This site asks one binder to satisfy two kinds of chemistry: a helical face where acidic and basic side chains surround exposed leucines, and a neighboring strand that offers backbone hydrogen bonds between aromatic rings. The target is an RNase H type-1 domain-containing protein from Falseniella ignava, and the binder is an antibody Fv. All structures here are models, and every statement about binding is a prediction drawn from them, not a measurement.

Target sequence: MIQIYTDAAYHPVQKTAGIGIVIDGAQRYQYQYYLTDVDDNHQTEFAAAIIAMHHLKGIASPIELIQYQSDSQIVIDSIHKRYAKKERYERLLENLLRYIDAYSLFFAKWVSERDNRYADQLARQALHQAKEAIPIDQLCLRFDCDQN

Starting Fv: VH: QVQLLESGGKLVKPGGSLRLSCAASGFTFRFFNMIWIRQAPGKGLEWISYISIYSKNIIYADSLMGRFTISRDNAKNSLYLQMNSLRTEDTAVYYCARRNNAFVFYPNQPYYDEHWGQGTLVTVSS VL: DIVMTQSPLSLPVTPGEPASISCRSSQSLVASEDLILLEWYLQKPGQSPQLLIYLVSNRASGVPDRFSGSGSGTDFTLKISRVEAEDAGVYYCMQALQFPYTFGGGTKVEIK

Here is the predicted structure of the unmutated complex.
Amino acid sequence: MIQIYTDAAYHPVQKTAGIGIVIDGAQRYQYQYYLTDVDDNHQTEFAAAIIAMHHLKGIASPIELIQYQSDSQIVIDSIHKRYAKKERYERLLENLLRYIDAYSLFFAKWVSERDNRYADQLARQALHQAKEAIPIDQLCLRFDCDQN
Amino acid sequence: QVQLLESGGKLVKPGGSLRLSCAASGFTFRFFNMIWIRQAPGKGLEWISYISIYSKNIIYADSLMGRFTISRDNAKNSLYLQMNSLRTEDTAVYYCARRNNAFVFYPNQPYYDEHWGQGTLVTVSS
Amino acid sequence: DIVMTQSPLSLPVTPGEPASISCRSSQSLVASEDLILLEWYLQKPGQSPQLLIYLVSNRASGVPDRFSGSGSGTDFTLKISRVEAEDAGVYYCMQALQFPYTFGGGTKVEIK
Repeated sequence: MIQIYTDAAYHPVQKTAGIGIVIDGAQRYQYQYYLTDVDDNHQTEFAAAIIAMHHLKGIASPIELIQYQSDSQIVIDSIHKRYAKKERYERLLENLLRYIDAYSLFFAKWVSERDNRYADQLARQALHQAKEAIPIDQLCLRFDCDQN
Repeated sequence: QVQLLESGGKLVKPGGSLRLSCAASGFTFRFFNMIWIRQAPGKGLEWISYISIYSKNIIYADSLMGRFTISRDNAKNSLYLQMNSLRTEDTAVYYCARRNNAFVFYPNQPYYDEHWGQGTLVTVSS
Repeated sequence: DIVMTQSPLSLPVTPGEPASISCRSSQSLVASEDLILLEWYLQKPGQSPQLLIYLVSNRASGVPDRFSGSGSGTDFTLKISRVEAEDAGVYYCMQALQFPYTFGGGTKVEIK
């Protein structure tokens, strides 16, 4: 079983976000990213999930159980409902589902902020460090999230 | 409201071919994995095939490998089952069903949704 | 393949009485502590199967609370606390842990 935690730290004035990711299985991996040109905080939570699933391809086989955790209700609800009203979020959900499609067992769980604190710390640290900015409209170019 | 409607079931001679269709409405078809299940008259349920949302994972029951082909057209909200070299033991009602490969949990309450069509009868007889 | 064995094959029940259906798998259905991939279906006469229970004990949307599921590992039980006429039909357990997905042989619940 592989456990994934994601969080985003959004700066509404600067339109930037820090991304924190933990992938915990046979080994423990952590990732941090800094996003720019972000329109809202919901984009950042989807982006965190998409980036985490990108890294998972090099770590997990298709038959492994994947347990994804987030404190973002919109990401968990969107995976649940397989629906997003706004086109921007529908595209992000579609890209996220492309990654999820590779795994036969995927388990998404909402968790409290307390239970997501390490991913939160990574996200806040990434926001303050502001290293190697990735514009949000280049997310899929950088992480191949619109590729089959 | 979610709807799945199978069609194409009819009487076919052994060795013949038949294509089944499943028309989907009331949900975002391209976001759901799909399966075919069959039920011979007076018998239990048998899963026969699975296809993922972008057809990256396609799986068949062992006894059907090479004779049946599952496919989908997400633009037309349609699922297909091409059946070749039909045998009398393939006589069954064929159901399509939508399925997720993900389970979602809110605190202390998991959620999962699934829906089956009404079925279409395939009869393979001389 | 994971073999699913149901008992009894036939279960005549008086309305208002409890009913219990057993399902056994040839291997553990536990993927993780919270994830045991066992489902229950009901096929009413002349209808397609419908999901009743998923992950051993969780009722699908619209399923009355008189239906409950329990079990762990390889042994699973579906209970109906007070059987009603509309509960007549064939009940199937199914494992979704691995392909091929496999069903139990069915339990026909008949109202006396």

Binder residues carry HC or LC for the heavy or light chain, and unprefixed residues belong to the target. Numbering runs sequentially along each chain and follows no antibody scheme. At the start, CDR-H1 and CDR-H2 meet the helical face, while CDR-H3 reaches the strand around A108, with CDR-L1 alongside.

The HC I53P and HC Y106V variant has an estimated affinity close to that of the parent sequence, here the starting Fv. In CDR-H2, proline still touches D101 but gives up the packing on L97 and, having no amide hydrogen, the backbone hydrogen bond to D101. In CDR-H3, valine rests on W110 as tyrosine does. Neither mutation is kept.

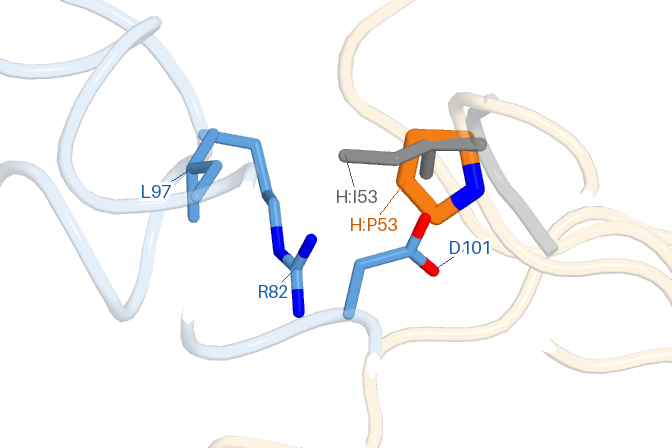
HC I53P beside R82, L97 and D101, with the old side chain in gray, the new one in orange and target residues in blue. These views use one predicted model apiece and draw its polar contacts as dashes; the text counts only contacts that most of the models share.

With HC R30I and LC L37V, predicted binding weakens sharply. Isoleucine cannot replace the CDR-H1 arginine's salt bridges to E90 and E94, and neighboring HC F31 loses contact with E90, L93 and E94. The CDR-L1 valine gains a contact with F107. Loosening of CDR-H1 is a plausible cause, though neither mutation is tested alone, and both are dropped.

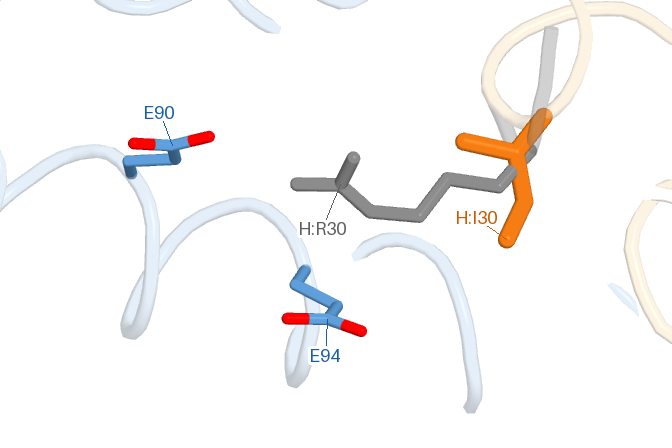
HC R30I with target residues E90 and E94.

For this binder, pairing HC F31W with HC S52Y is predicted to hinder binding severely. In the parent sequence, HC F31 lies among R82, E90, L93, E94 and L97, and the small HC S52 hydrogen-bonds to D101. Two larger rings may crowd these sites, but the variant yields no reliable bound structure to check that against. The parent sequence stands.

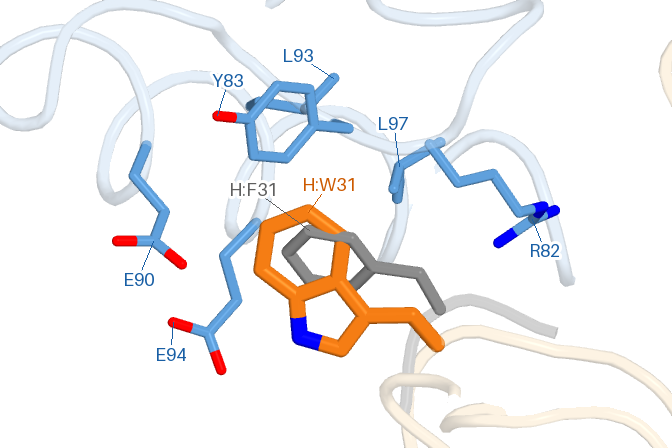
HC F31W among R82, Y83, E90, L93, E94 and L97.

The estimated affinity of the HC F31I and HC S52T variant is about that of the parent sequence. Isoleucine retains the backbone hydrogen bond to R82 and packs against R82, E94 and L97, but misses E90 and L93. Threonine touches D101 without the serine's hydrogen bond, and HC I53 trades its D101 contacts for R98. The rearrangement appears to break even and is not adopted.

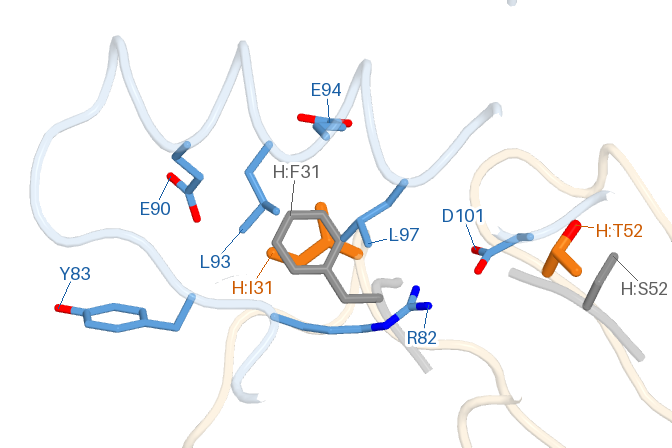
HC F31I and HC S52T with R82, Y83, E90, L93, E94, L97 and D101.

With LC S32P, modeled binding holds steady. The CDR-L1 serine touches only M1, whereas proline also reaches the nonpolar L65 and F107. The Fv shifts, gaining contacts that include a hydrogen bond from HC N101 to R82 while losing both HC R30 salt bridges. Gains and losses seem to cancel, and serine stays.

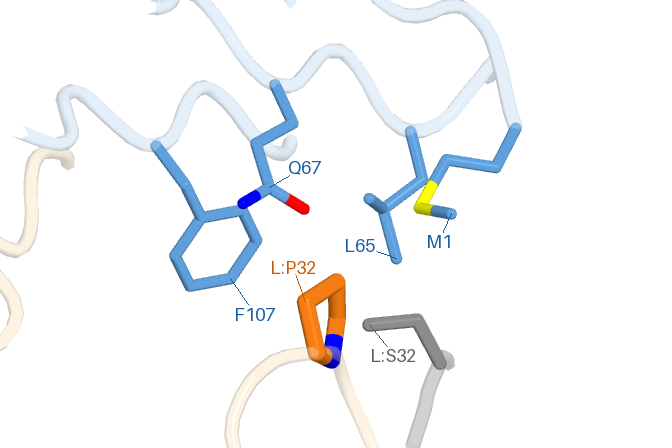
LC S32P near M1, L65, Q67 and F107.

On its own, HC F31I is expected to hinder binding. Isoleucine now contacts only R82, and the HC R30 bridge to E90 disappears along with the hydrogen bonds from HC S52 and HC I53 to D101. A branched side chain probably covers this patch less well than a flat ring, a deficit that HC S52T appears to offset in the earlier pair. Phenylalanine remains.

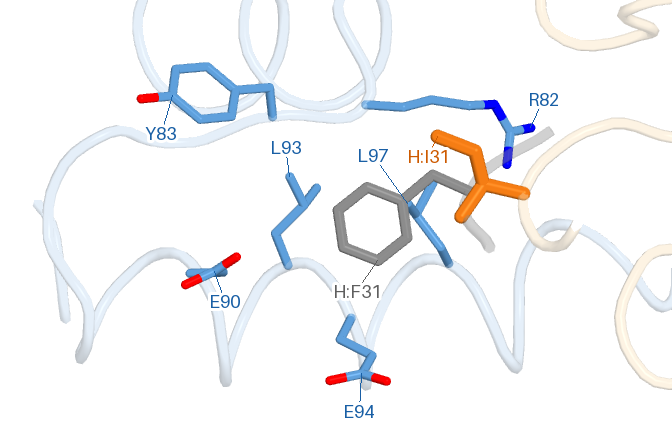
HC F31I against R82, Y83, E90, L93, E94 and L97.

The HC N100H variant's affinity is estimated to be lower than that of the parent sequence. This CDR-H3 asparagine only grazes H80 and R82, while histidine packs against H80 and hydrogen-bonds to its backbone. HC F31 loses its contact with E90, but the contacts do not clearly explain the decline. The mutation is set aside.

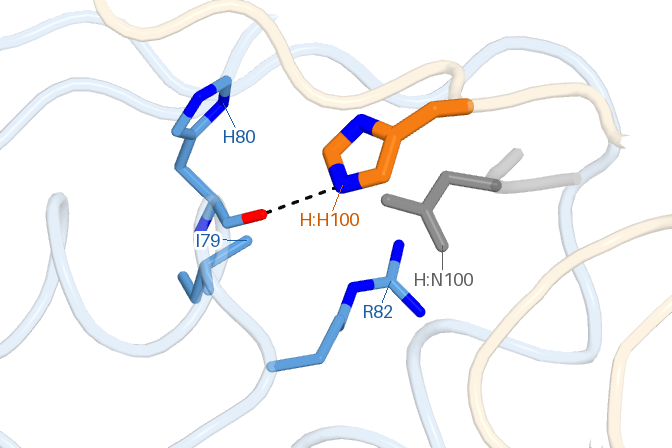
HC N100H next to I79, H80 and R82.

With HC F31Y and HC S52N, computed binding weakens. Tyrosine keeps only the packing on R82, and asparagine brushes D101 and A102 without the serine's hydrogen bond. In the shifted pose, HC N101 bonds to D101, but both HC R30 salt bridges and the HC F32 contact with R82 are gone. Either mutation could be displacing CDR-H1, and neither is retained.

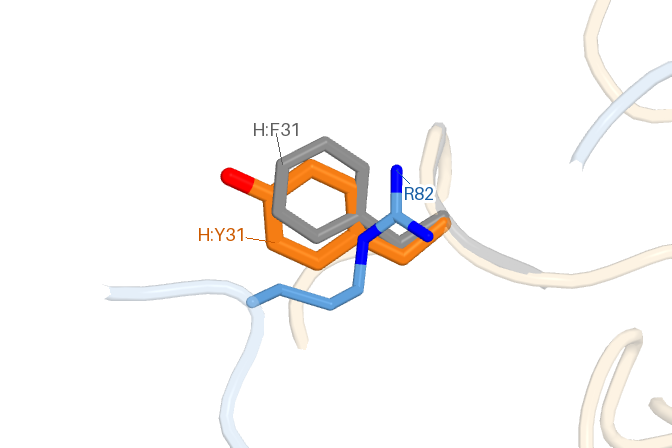
HC F31Y beside R82, with the old binder superimposed on the new pose.

Together, HC F31D and HC F103M are predicted to be binding-neutral. Aspartate exchanges the ring's broad packing for a salt bridge with R82, while the HC R30 bridges and the HC F32 contact are lost. In CDR-H3, methionine keeps the backbone pairing with A108, adds another with F106 and lies against F107. Better strand pairing may compensate for losses on the helices. The parent sequence is unchanged.

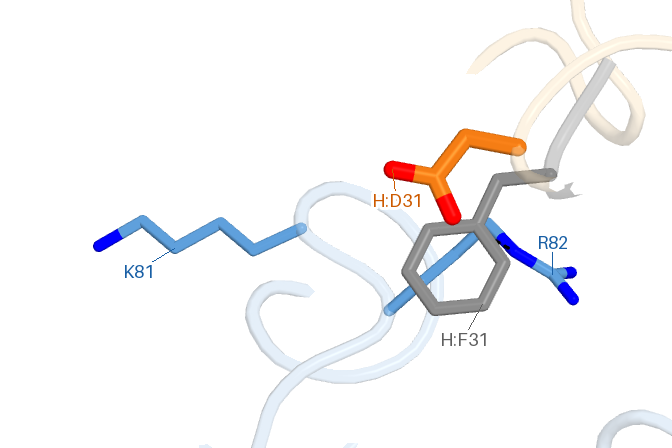
HC F31D near K81 and R82, with the old binder overlaid on the new pose.

The LC L37H variant's estimated affinity falls below that of the parent sequence. Leucine makes no lasting target contact here, whereas histidine meets F107, and new hydrogen bonds join HC N100 to the I79 backbone and HC N101 to R82. These gains leave the result unexplained, and leucine is retained.

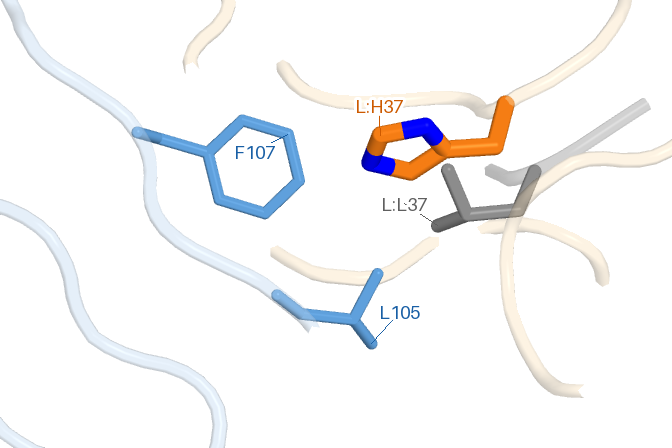
LC L37H with L105 and F107.

With HC Y54I and HC F103Y, predicted binding improves greatly. In CDR-H2, isoleucine gives up the tyrosine's hydrogen bond to E94 but still packs against R98. HC Y103 pairs its backbone with F106 as well as A108, and HC N101 gains a hydrogen bond to R82. CDR-H3 may sit better along the strand, although the same extra pairing appears in the neutral variant containing HC F103M. Neither mutation can be credited alone, and both enter the parent sequence.

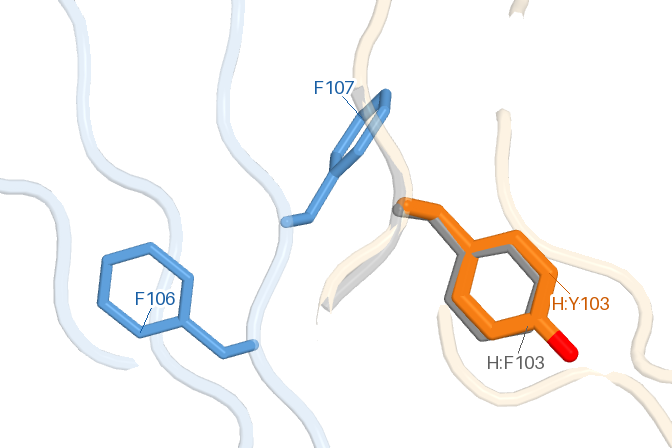
HC F103Y alongside F106 and F107.

For this new parent sequence, HC I53R with HC Y103D is expected to hinder binding severely. The mutations replace an isoleucine packed against L97, R98 and D101 and the tyrosine paired with F106 and A108. Burying charges at these positions could be costly, but no dependable pose emerges to show the new contacts. Both are discarded.

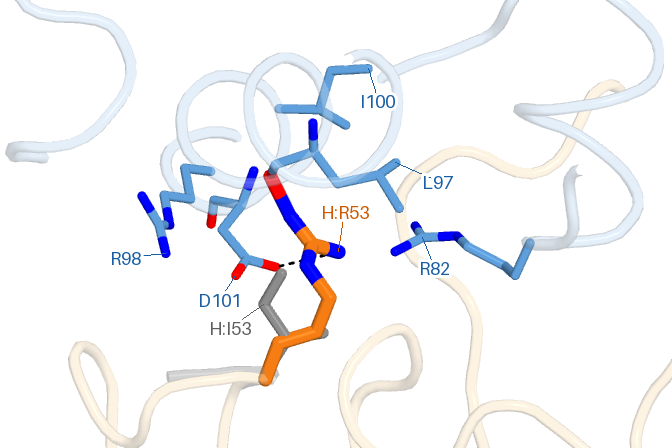
HC I53R among R82, L97, R98, I100 and D101.

The HC I53L variant's affinity is estimated to be higher than that of the parent sequence. Leucine keeps the packing on L97 and D101, lets go of R98 and recovers the backbone hydrogen bond to D101 seen in the starting Fv. With size and hydrophobicity essentially unchanged, moving the branch away from the backbone may let the loop settle more comfortably. The mutation is carried forward.

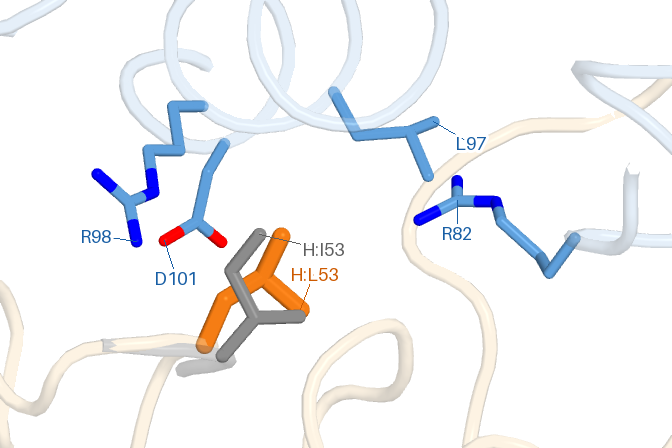
HC I53L with R82, L97, R98 and D101.

With HC D113G, modeled binding stays about level. Neither residue has a stable target contact, yet the rest of CDR-H3 adjusts, perhaps through glycine's flexibility. HC N100, HC P110 and HC Y112 gain contacts with H80, while HC V104 leaves I79, and W110 loses its backbone pairing with HC F105 and its packing with HC P107. Aspartate stays.

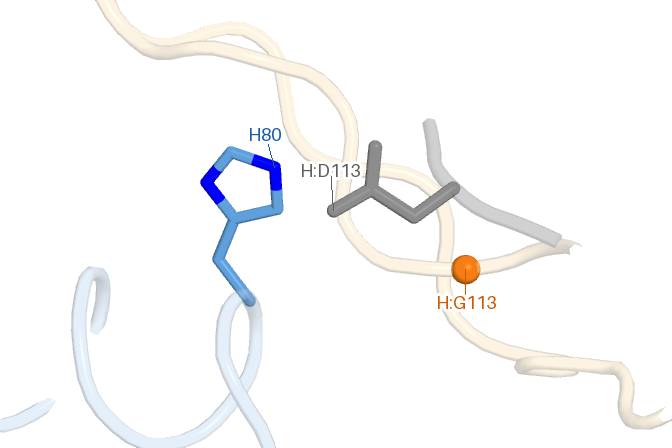
HC D113G and target residue H80.

Combining HC S52G with HC L53W is predicted to hinder binding greatly. Glycine removes the serine's hydrogen bond to D101, and HC N101 loses its bond to the I100 backbone. Tryptophan reaches further than leucine, covering E94, L97, R98 and D101 and donating its own hydrogen bond to D101. Its bulk, a looser loop or the lost bonds may outweigh that added contact. The pair is dropped.

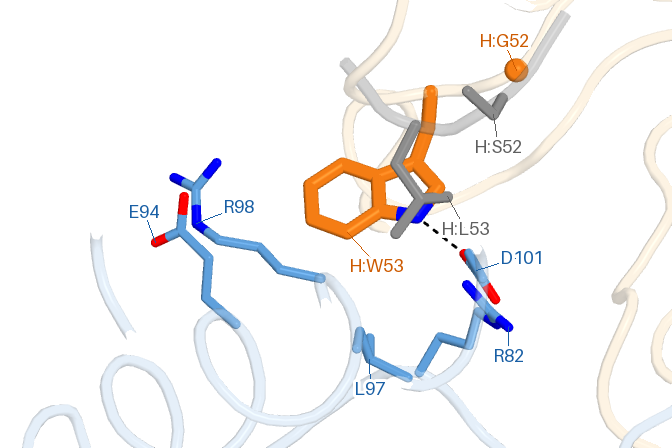
HC L53W and HC S52G with R82, E94, L97, R98 and D101.

The HC F32N variant's estimated affinity exceeds that of the parent sequence. Asparagine packs against R82 just as the CDR-H1 phenylalanine does, while HC L53 gains R98 and LC L35 loses L65. A smaller, polar side chain may be a better neighbor for the charged arginine, though the contacts show no new hydrogen bond. The mutation is kept.

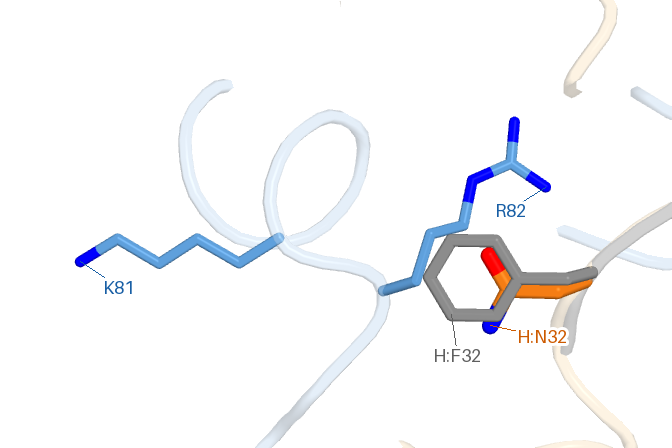
HC F32N beside K81 and R82.

The best design overall carries HC F32N, HC I53L, HC Y54I and HC F103Y. It is predicted to bind far better than the starting Fv, and its interface is modeled with confidence.

Final Fv: VH: QVQLLESGGKLVKPGGSLRLSCAASGFTFRFNNMIWIRQAPGKGLEWISYISLISKNIIYADSLMGRFTISRDNAKNSLYLQMNSLRTEDTAVYYCARRNNAYVFYPNQPYYDEHWGQGTLVTVSS VL: DIVMTQSPLSLPVTPGEPASISCRSSQSLVASEDLILLEWYLQKPGQSPQLLIYLVSNRASGVPDRFSGSGSGTDFTLKISRVEAEDAGVYYCMQALQFPYTFGGGTKVEIK

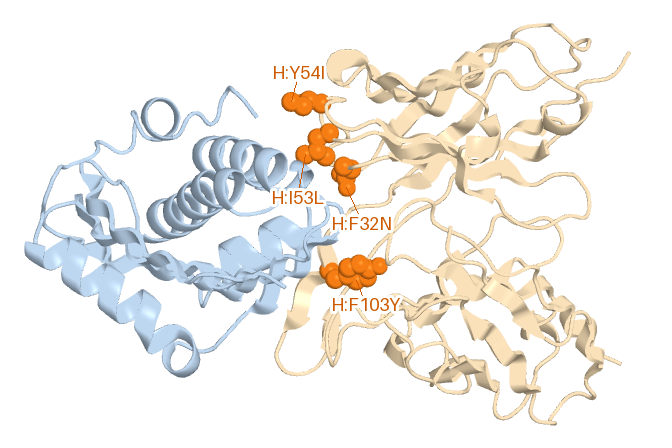
The whole final complex, with the target in pale blue, the binder in pale orange and side chains that differ from the start as orange spheres.

On the helical face, the predictions favor a positive charge at HC 30 facing E90 and E94, phenylalanine at HC 31 across L93 and L97, and a small polar asparagine at HC 32 beside R82. The HC R30 bridges can be lost without a net predicted cost, but only in variants that gain other contacts. Around D101, the models prefer a small hydroxyl side chain at HC 52 and leucine at HC 53, with isoleucine at HC 54 resting on R98.

Along the strand, they favor a CDR-H3 whose backbone pairs with F106, A108 and W110, with aromatic rings at HC 103, HC 105 and HC 106 covering F107, K109 and W110. The support for HC Y103 and HC I54 is joint, and valine at HC 106 is tolerated in one pair.

The largest predicted losses all come from double mutations, so their warnings are provisional: avoid oversized rings at HC 31, HC 52 and HC 53, charges at HC 53 and HC 103 together, and HC R30I combined with LC L37V. Histidine at HC 100 or LC 37 lowers predicted affinity even while adding contacts, so a larger footprint alone is a poor guide on this target.